The target is a rhodanese-like domain-containing protein from an unclassified Amycolatopsis, and the sequence used here may be just one domain of it.

Target sequence: MKPRILQFETPAPNQAVTYFGRELGFEVDPVDLAEDLAEGRTDGYVLAETRGAEAYARARIPGAIHLPYKNITEDSTRDFDKNLVYVCYCESIHCNAATQGALRLSALGFTAKRLSGGITTWQNAGYPTETAHLSPLRTLER

The starting design is a 63-residue minibinder: SSEREELIRLARKLIKKYGIKSPTHRQQALVLVIEEYLAKGKKPISPKELEKIIREFKKRISQ

A model of the two together, with the target as the first chain:
């Protein structure tokens, strides 16, 4: 009786090298990112929060820029540094906003990766988030 | 628009003034400035207000 995990034919080893090499190139593991942030290794990449404004305001990974994937256009990104790696993330394994963000950035010539598991996996692992308002001007809006 | 372009130009000058050298930090600062511009309904951010944004950002990343 064939195991259910073997129900689909497994690709040949040389194809697997290509596939898994690309996975390592496109994905960022939460544990690696958490270690980089804790050790101050923050240069060369920028976290991109691809959810909407309410999600970003509710909680975000430290240092993340707000970059809703629907807002990624040639015009909106004209001032973006193309030498940075944009690490896109969204809610969880059940959302595709990070994939759409990475796709749109890549189509515009930016280098992109995706954070595996979104902010949900990040929070479940106990890693820190930011919730404070980032702008001093918000306290002056009175 | 030309208002956005002028805002970014001044922001880049202030980023240099406050010694923000990391390309990552510079990108974070620029997006923060644009978010504030949009939050004000695309009304001009004064040079004084903009300097406060960049100064406080520098302070935060230096912690």
């Amino acid at each position: 009786m064939k195991p259910r995990i073997l129900q689909f034919e497994t690709p040949a080893p040389n194809q697997a090298v290509t596939y898994f090499g690309r996975e390592l190139g496109f994905e960022v593991d939460p544990v690696d990112l958490a270690e980089d942030l804790a050790e101050g290794r923050t240069d060369g990449y920028v976290l991109a929060e691809t959810r909407g404004a309410e999600a970003y305001a509710r909680a975000r990974i430290p240092g993340a820029i707000h970059l809703p994937y629907k807002n990624i256009t040639e015009d909106s990104t004209r001032d973006f540094d193309k030498n940075l790696v944009y690490v896109c993330y969204c809610e969880s394994i059940h959302c595709n906003a990070a994939t759409q963000g990475a796709l749109r950035l890549s189509a515009l010539g930016f280098t992109a990766k995706r954070l595996s598991g979104g902010i949900t996996t990040w929070q479940n692992a106990g890693y820190p988030t930011e919730t404070a308002h980032l702008s001093p001007l918000r306290t002056l809006e009175r | 628009s030309s208002e956005r372009e002028e805002l970014i130009r001044l922001a880049r000058k202030l980023i240099k003034k406050y010694g923000i050298k990391s390309p990552t930090h510079r990108q974070q600062a620029l997006v923060l400035v644009i978010e504030e511009y949009l939050a004000k309904g695309k009304k001009p951010i004064s040079p004084k207000e903009l300097e406060k944004i960049i100064r406080e950002f520098k302070k935060r990343i230096s912690q």

The site on the target takes in strand residues Y45, V46 and Y86, the loops around T42, I65 and D79, and a helical stretch from P136 to L140. All structures and binding effects described here are predicted by computation, with no experimental measurements behind them. Each mutant is made from the best design so far and compared with it.

What happens with Q to E at position 28, in the binder's second helix? Predicted affinity falls sharply. Binder Q28 hydrogen-bonds to the backbone of target G63 and rests against G63 and I65, while the mutant has no reliable pose. Glutamate has nearly the same shape, but it is charged and lacks the amide hydrogen-bond donor, which probably makes it a poor partner for this backbone.

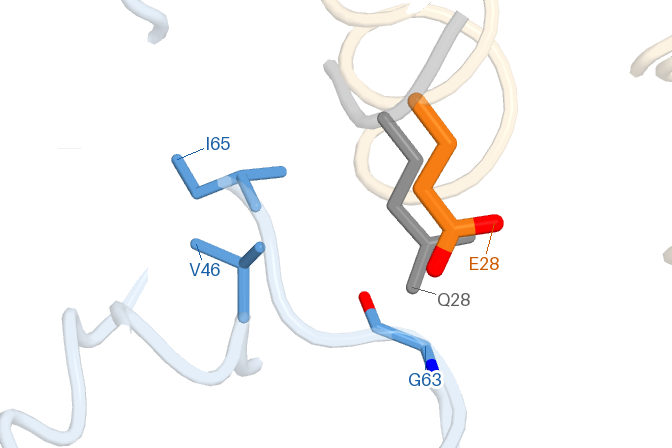
Q to E at position 28, overlaid on the earlier pose near target V46, G63 and I65, with the old side chain gray, the new one orange and target residues blue. Only one of the repeated predictions is pictured each time, with dashes for its possible hydrogen bonds; the text counts only contacts that most of the models share.

What about H to Q at position 25, in the same helix? The predicted effect is strongly negative, and the mutant cannot be placed with confidence. Binder H25 only grazes target T42, so its contacts do not explain a loss this large.

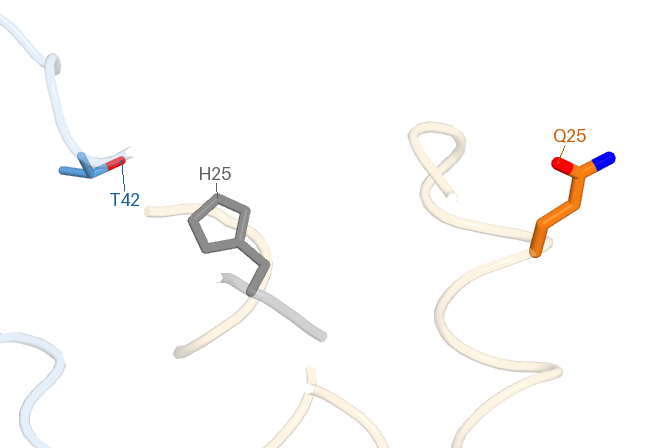
H to Q at position 25, overlaid on the earlier pose beside target T42.

How does T to V at position 24 fare? It is computed to be highly unfavorable, with no dependable pose. Binder T24 hydrogen-bonds to the backbone of target T42, G44 and Y45 and lies against V46. Valine is about the same size but has a methyl in place of the hydroxyl, suggesting that this spot needs hydrogen bonding as well as fit.

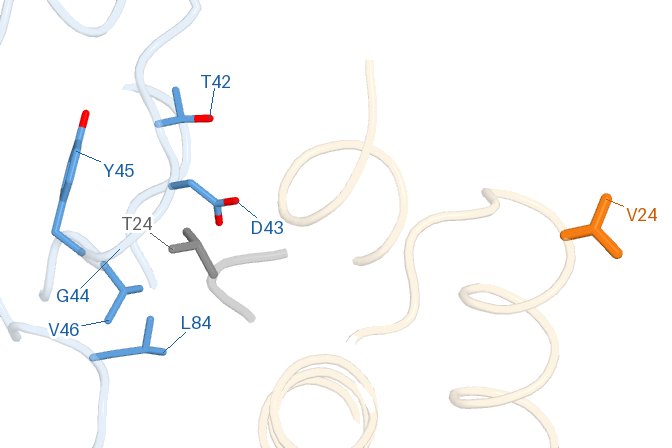
T to V at position 24, overlaid on the earlier pose near target T42, G44, Y45 and V46.

What comes of E to L at position 36, farther along the second helix? Predicted affinity rises. Binder E36 hydrogen-bonds to target S135, touches L137 and forms a salt bridge with R138. Leucine instead nestles against target P136, L137 and L140, and binder I53 also reaches L140. Covering this nonpolar patch appears to be worth more than the polar contacts given up. This mutant becomes the best design so far.

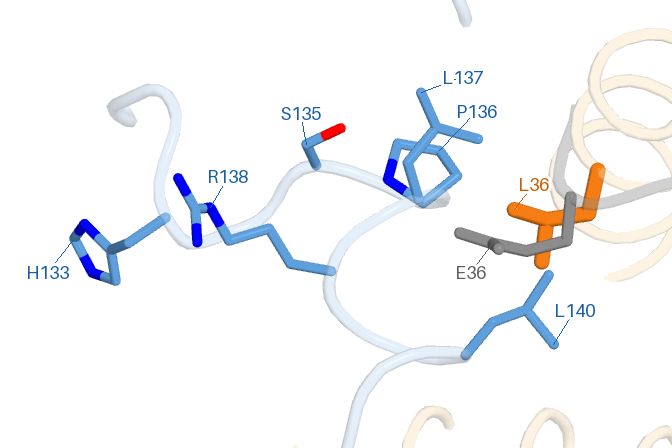
E to L at position 36, with target S135, P136, L137, R138 and L140.

What if R to A at position 4, R to E at position 12 and K to Q at position 52 are combined? The mutant is expected to be a much weaker binder, and its pose is uncertain. Binder R4 forms a salt bridge with target D79, R12 hydrogen-bonds to the backbone of D79, and K52 to that of target R142. Removing positive charge and adding an acid near D79 may be costly, but no single replacement can be blamed.

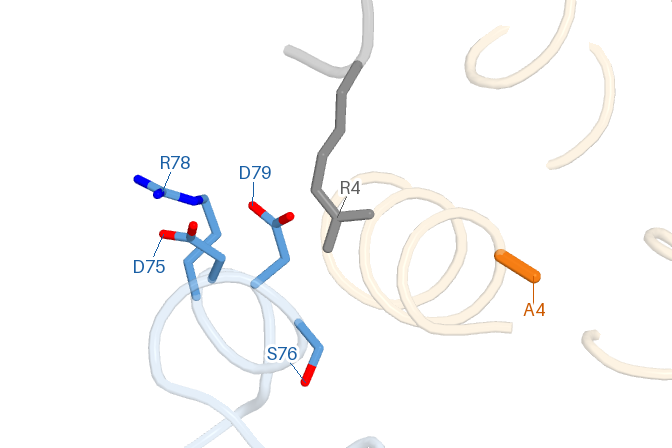
R to A at position 4, overlaid on the earlier pose near target S76, R78 and D79.

How about A to N at position 39, K to E at position 52 and R to E at position 60? Together they are computed to be very unfavorable, leaving no trustworthy pose. Binder A39, K52 and R60 contact target L137, R142 and L134, respectively. Asparagine may suit the nonpolar L137 poorly, and both charge reversals could matter, but their effects cannot be separated.

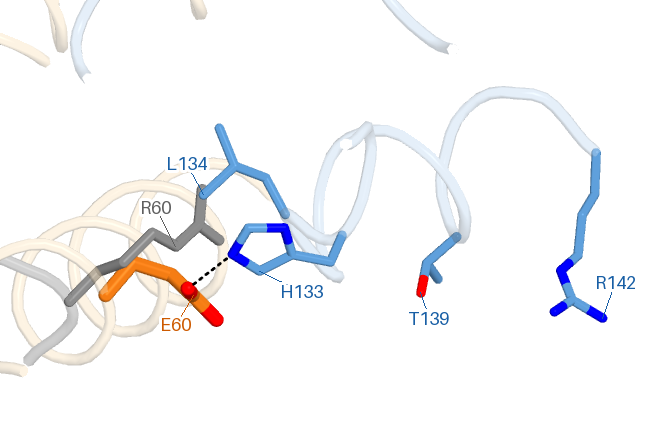
R to E at position 60, with target H133, L134, T139 and R142.

What does I to V at position 8, in the first helix, do? Predicted affinity is essentially unchanged. Either side chain rests against target D79, so the extra carbon of isoleucine seems dispensable. The replacement is not adopted here.

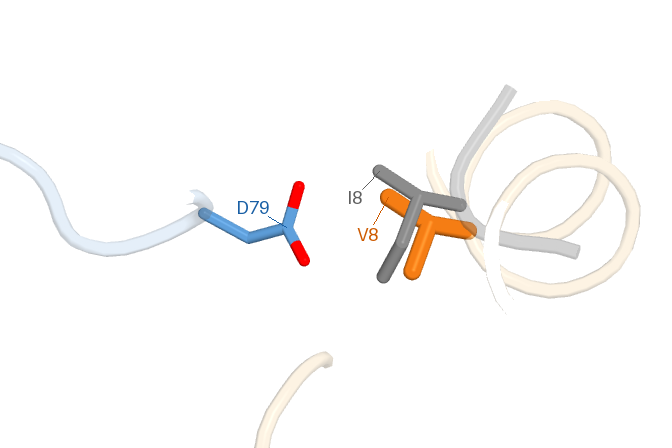
I to V at position 8, beside target D79.

And E to W at position 56, in the third helix? The predicted effect is neutral. Binder E56 touches target T139 and forms a salt bridge with R142, whereas tryptophan leans on P136. The new nonpolar contact may roughly offset the lost ion pair, and E56 stays.

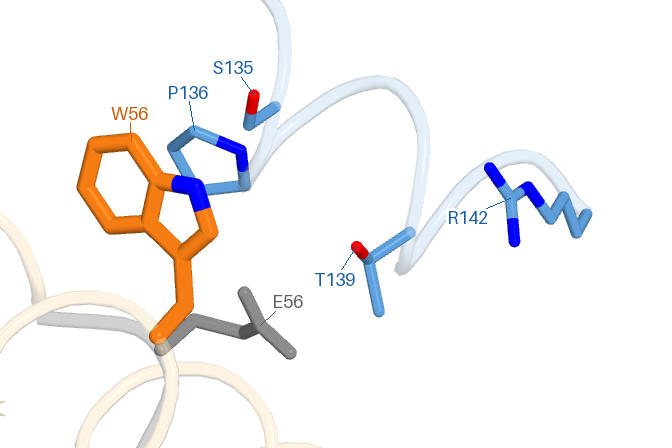
E to W at position 56, with target P136, T139 and R142.

What follows from R to L at position 60? The mutant is expected to be a weaker binder. Leucine keeps the arginine's contact with target L134 and adds A132, while binder K52 loses its hydrogen bond to the backbone of target R142. That loss also occurs in both neutral mutants above, so the contacts offer no clear explanation.

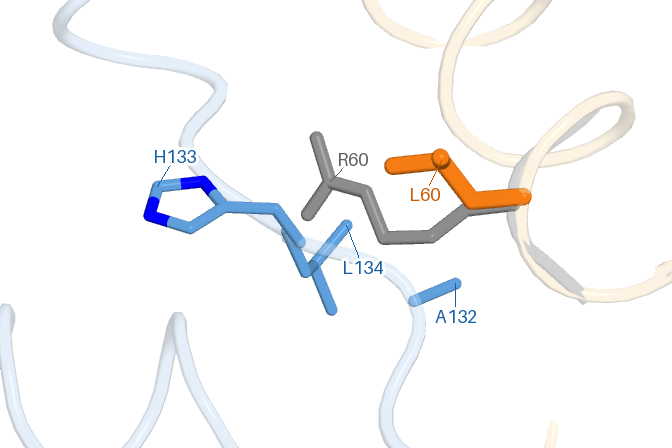
R to L at position 60 near target A132, H133 and L134, with the old binder overlaid on the new pose.

What is the effect of R to A at position 4, K to T at position 40 and K to S at position 52? Predicted affinity falls. Binder A4 lacks the arginine's links to target S76 and D79, and S52 loses target R142 and only brushes L140. Binder T40 picks up target R138, but the binder shifts, and its L32 and L36 leave target P136. The shorter side chains may hold it less well, though their individual shares are unknown.

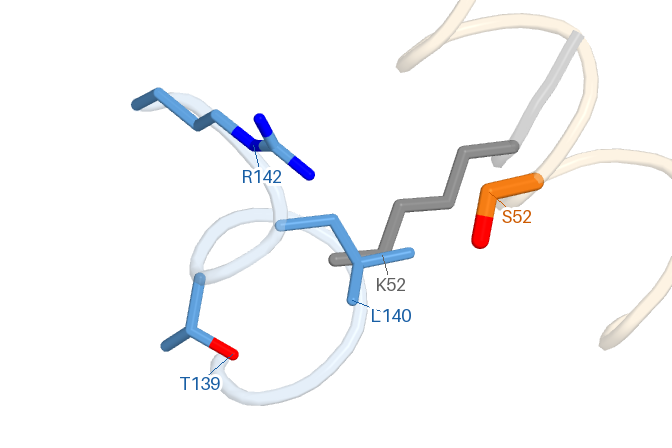
K to S at position 52, with target T139, L140 and R142.

Where does L to A at position 7, in the first helix, lead? It is computed to be favorable. Neither side chain contacts the target consistently, so the effect is probably indirect, perhaps through how the helix sits. Binder R12 now forms the salt bridge with target D79 in place of R4, and binder Q27 gains packing against target Y86. The mutant takes over as the best design so far.

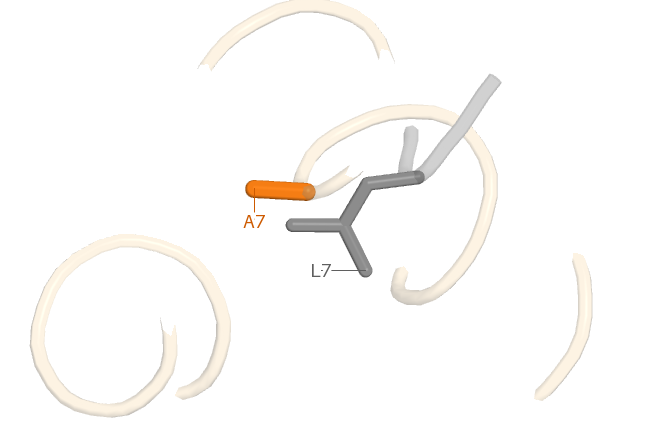
L to A at position 7, with no target residue near enough to draw.

What happens with I to E at position 8? Predicted affinity drops steeply. Isoleucine lies against target D79, and glutamate puts a negative charge beside that acid while forming a salt bridge with target R78. Since valine is tolerated here, repulsion and the loss of nonpolar packing plausibly outweigh the new ion pair.

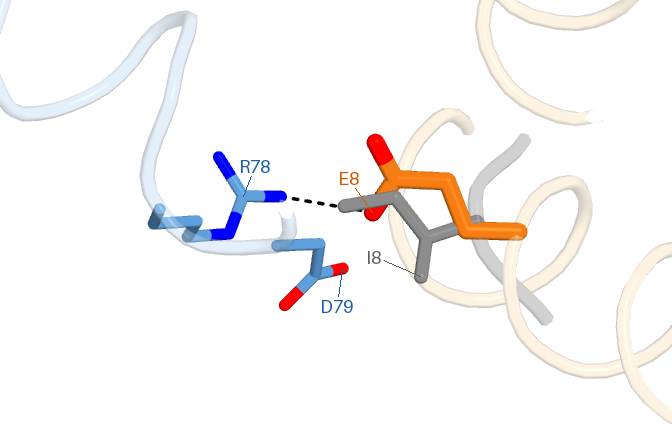
I to E at position 8, with target R78 and D79.

How does R to I at position 12 turn out? The predicted effect is large and negative, and no convincing pose emerges. Isoleucine cannot reproduce the salt bridge from binder R12 to target D79. Together with the earlier mutant carrying glutamate here, this suggests that a long, positive side chain matters.

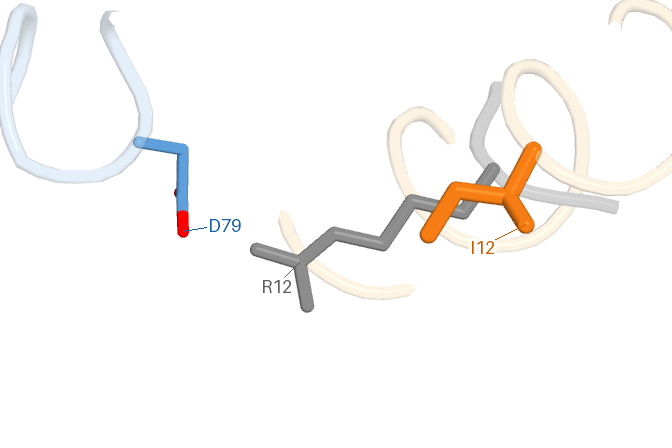
R to I at position 12, beside target D79.

What about I to V at position 8, R to K at position 9 and I to L at position 34? This mutant is expected to be a stronger binder. Binder V8 still rests on target D79, position 9 has no lasting target contact before or after, and L34 newly grazes target F80. Binder R4 regains its salt bridge with D79, and R12 returns to that residue's backbone. Valine alone was neutral in an earlier design, and the gain cannot be assigned to any one replacement. All three are carried forward in the new best design so far.

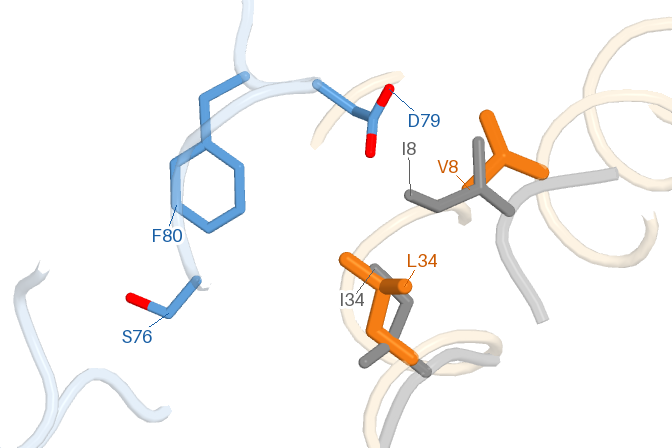
I to V at position 8 and I to L at position 34, with target S76, D79 and F80.

What results from L to A at position 30, E to L at position 49 and E to Q at position 56? The combination is computed to be strongly unfavorable. Binder A30 loses the leucine's contact with target D79, L49 scarcely reaches the target L140 that glutamate lay against, and Q56 gives up target T139 and R142. The binder moves, taking its E35 and L36 off target P136. The cost may come from loosening several parts of the interface at once.

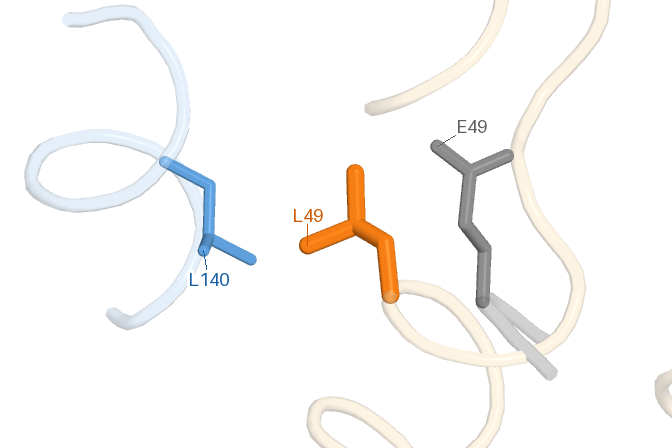
E to L at position 49, beside target L140.

How does Q to R at position 27 fare? Predicted affinity is far lower, and the binder has no well-defined pose. Binder Q27 fits against target F80 and L84 while hydrogen-bonding to Y86 and the backbone of D81. Arginine is longer, is charged and cannot accept hydrogen bonds with its side chain, so it probably matches neither the space nor the partners.

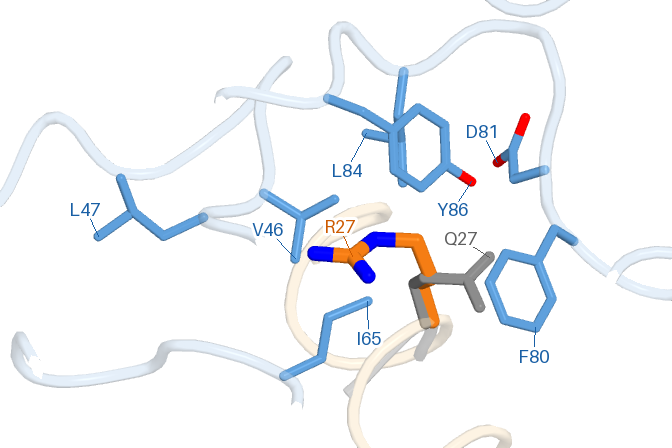
Q to R at position 27, overlaid on the earlier pose near target F80, D81, L84 and Y86.

What does L to R at position 38 do? Predicted affinity stays about level. Neither side chain has a persistent target contact, which may be why so different a residue is tolerated. The design keeps L38.

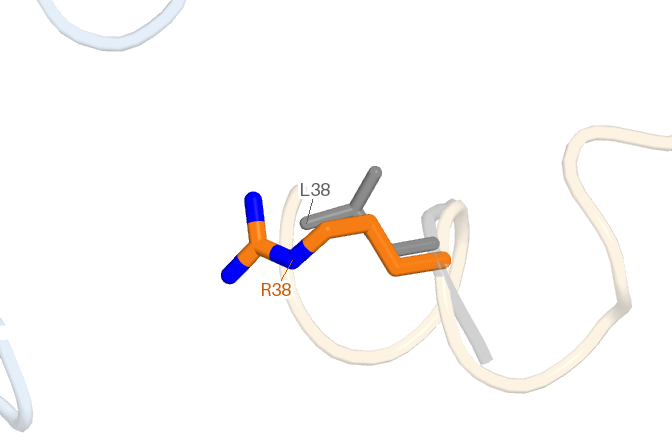
L to R at position 38, with no target residue within drawing range.

What comes of T to H at position 24? The mutant is expected to bind much more weakly. Histidine touches target T42 and V46 and keeps the hydrogen bond to the Y45 backbone, but loses those to T42 and G44. Binder S22 also loses its bond to target D43. With valine unfavorable too, the position seems to need both threonine's small size and its hydroxyl.

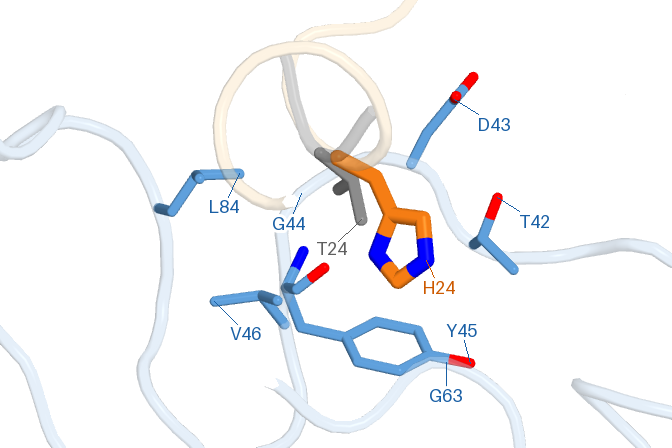
T to H at position 24, with target T42, D43, G44, Y45 and V46.

The best design overall carries L to A at position 7, I to V at position 8, R to K at position 9, I to L at position 34 and E to L at position 36. Its predicted affinity is far above that of the starting design, and its interface is modelled with confidence.

Final sequence: SSEREEAVKLARKLIKKYGIKSPTHRQQALVLVLELYLAKGKKPISPKELEKIIREFKKRISQ

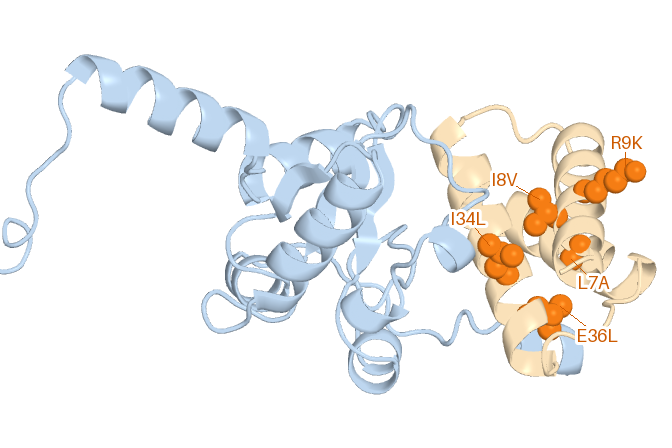
The final complex, with the target pale blue, the binder pale orange and side chains that differ from the start as orange spheres.

For this target, the predictions favor precise, uncharged polar side chains in the binder's second helix: T24 against the target backbone at T42, G44 and Y45, Q27 among target F80, D81, L84 and Y86, and Q28 at target G63. They also favor keeping binder H25, for reasons that remain unclear. The target patch of P136, L137 and L140 is best met with nonpolar side chains, notably binder L36, with A39 and I53 alongside. Around target D79, the favored arrangement is a nonpolar V or I at binder position 8 and arginine at position 12, with R4 also in contact.

The predictions argue against removing the hydroxyl or adding bulk at binder position 24, introducing charge at 27 or 28, placing an acid at 8, and swapping R12 or R60 for a nonpolar residue. Positions without steady target contacts are still worth exploring, since alanine at binder position 7 raises predicted affinity.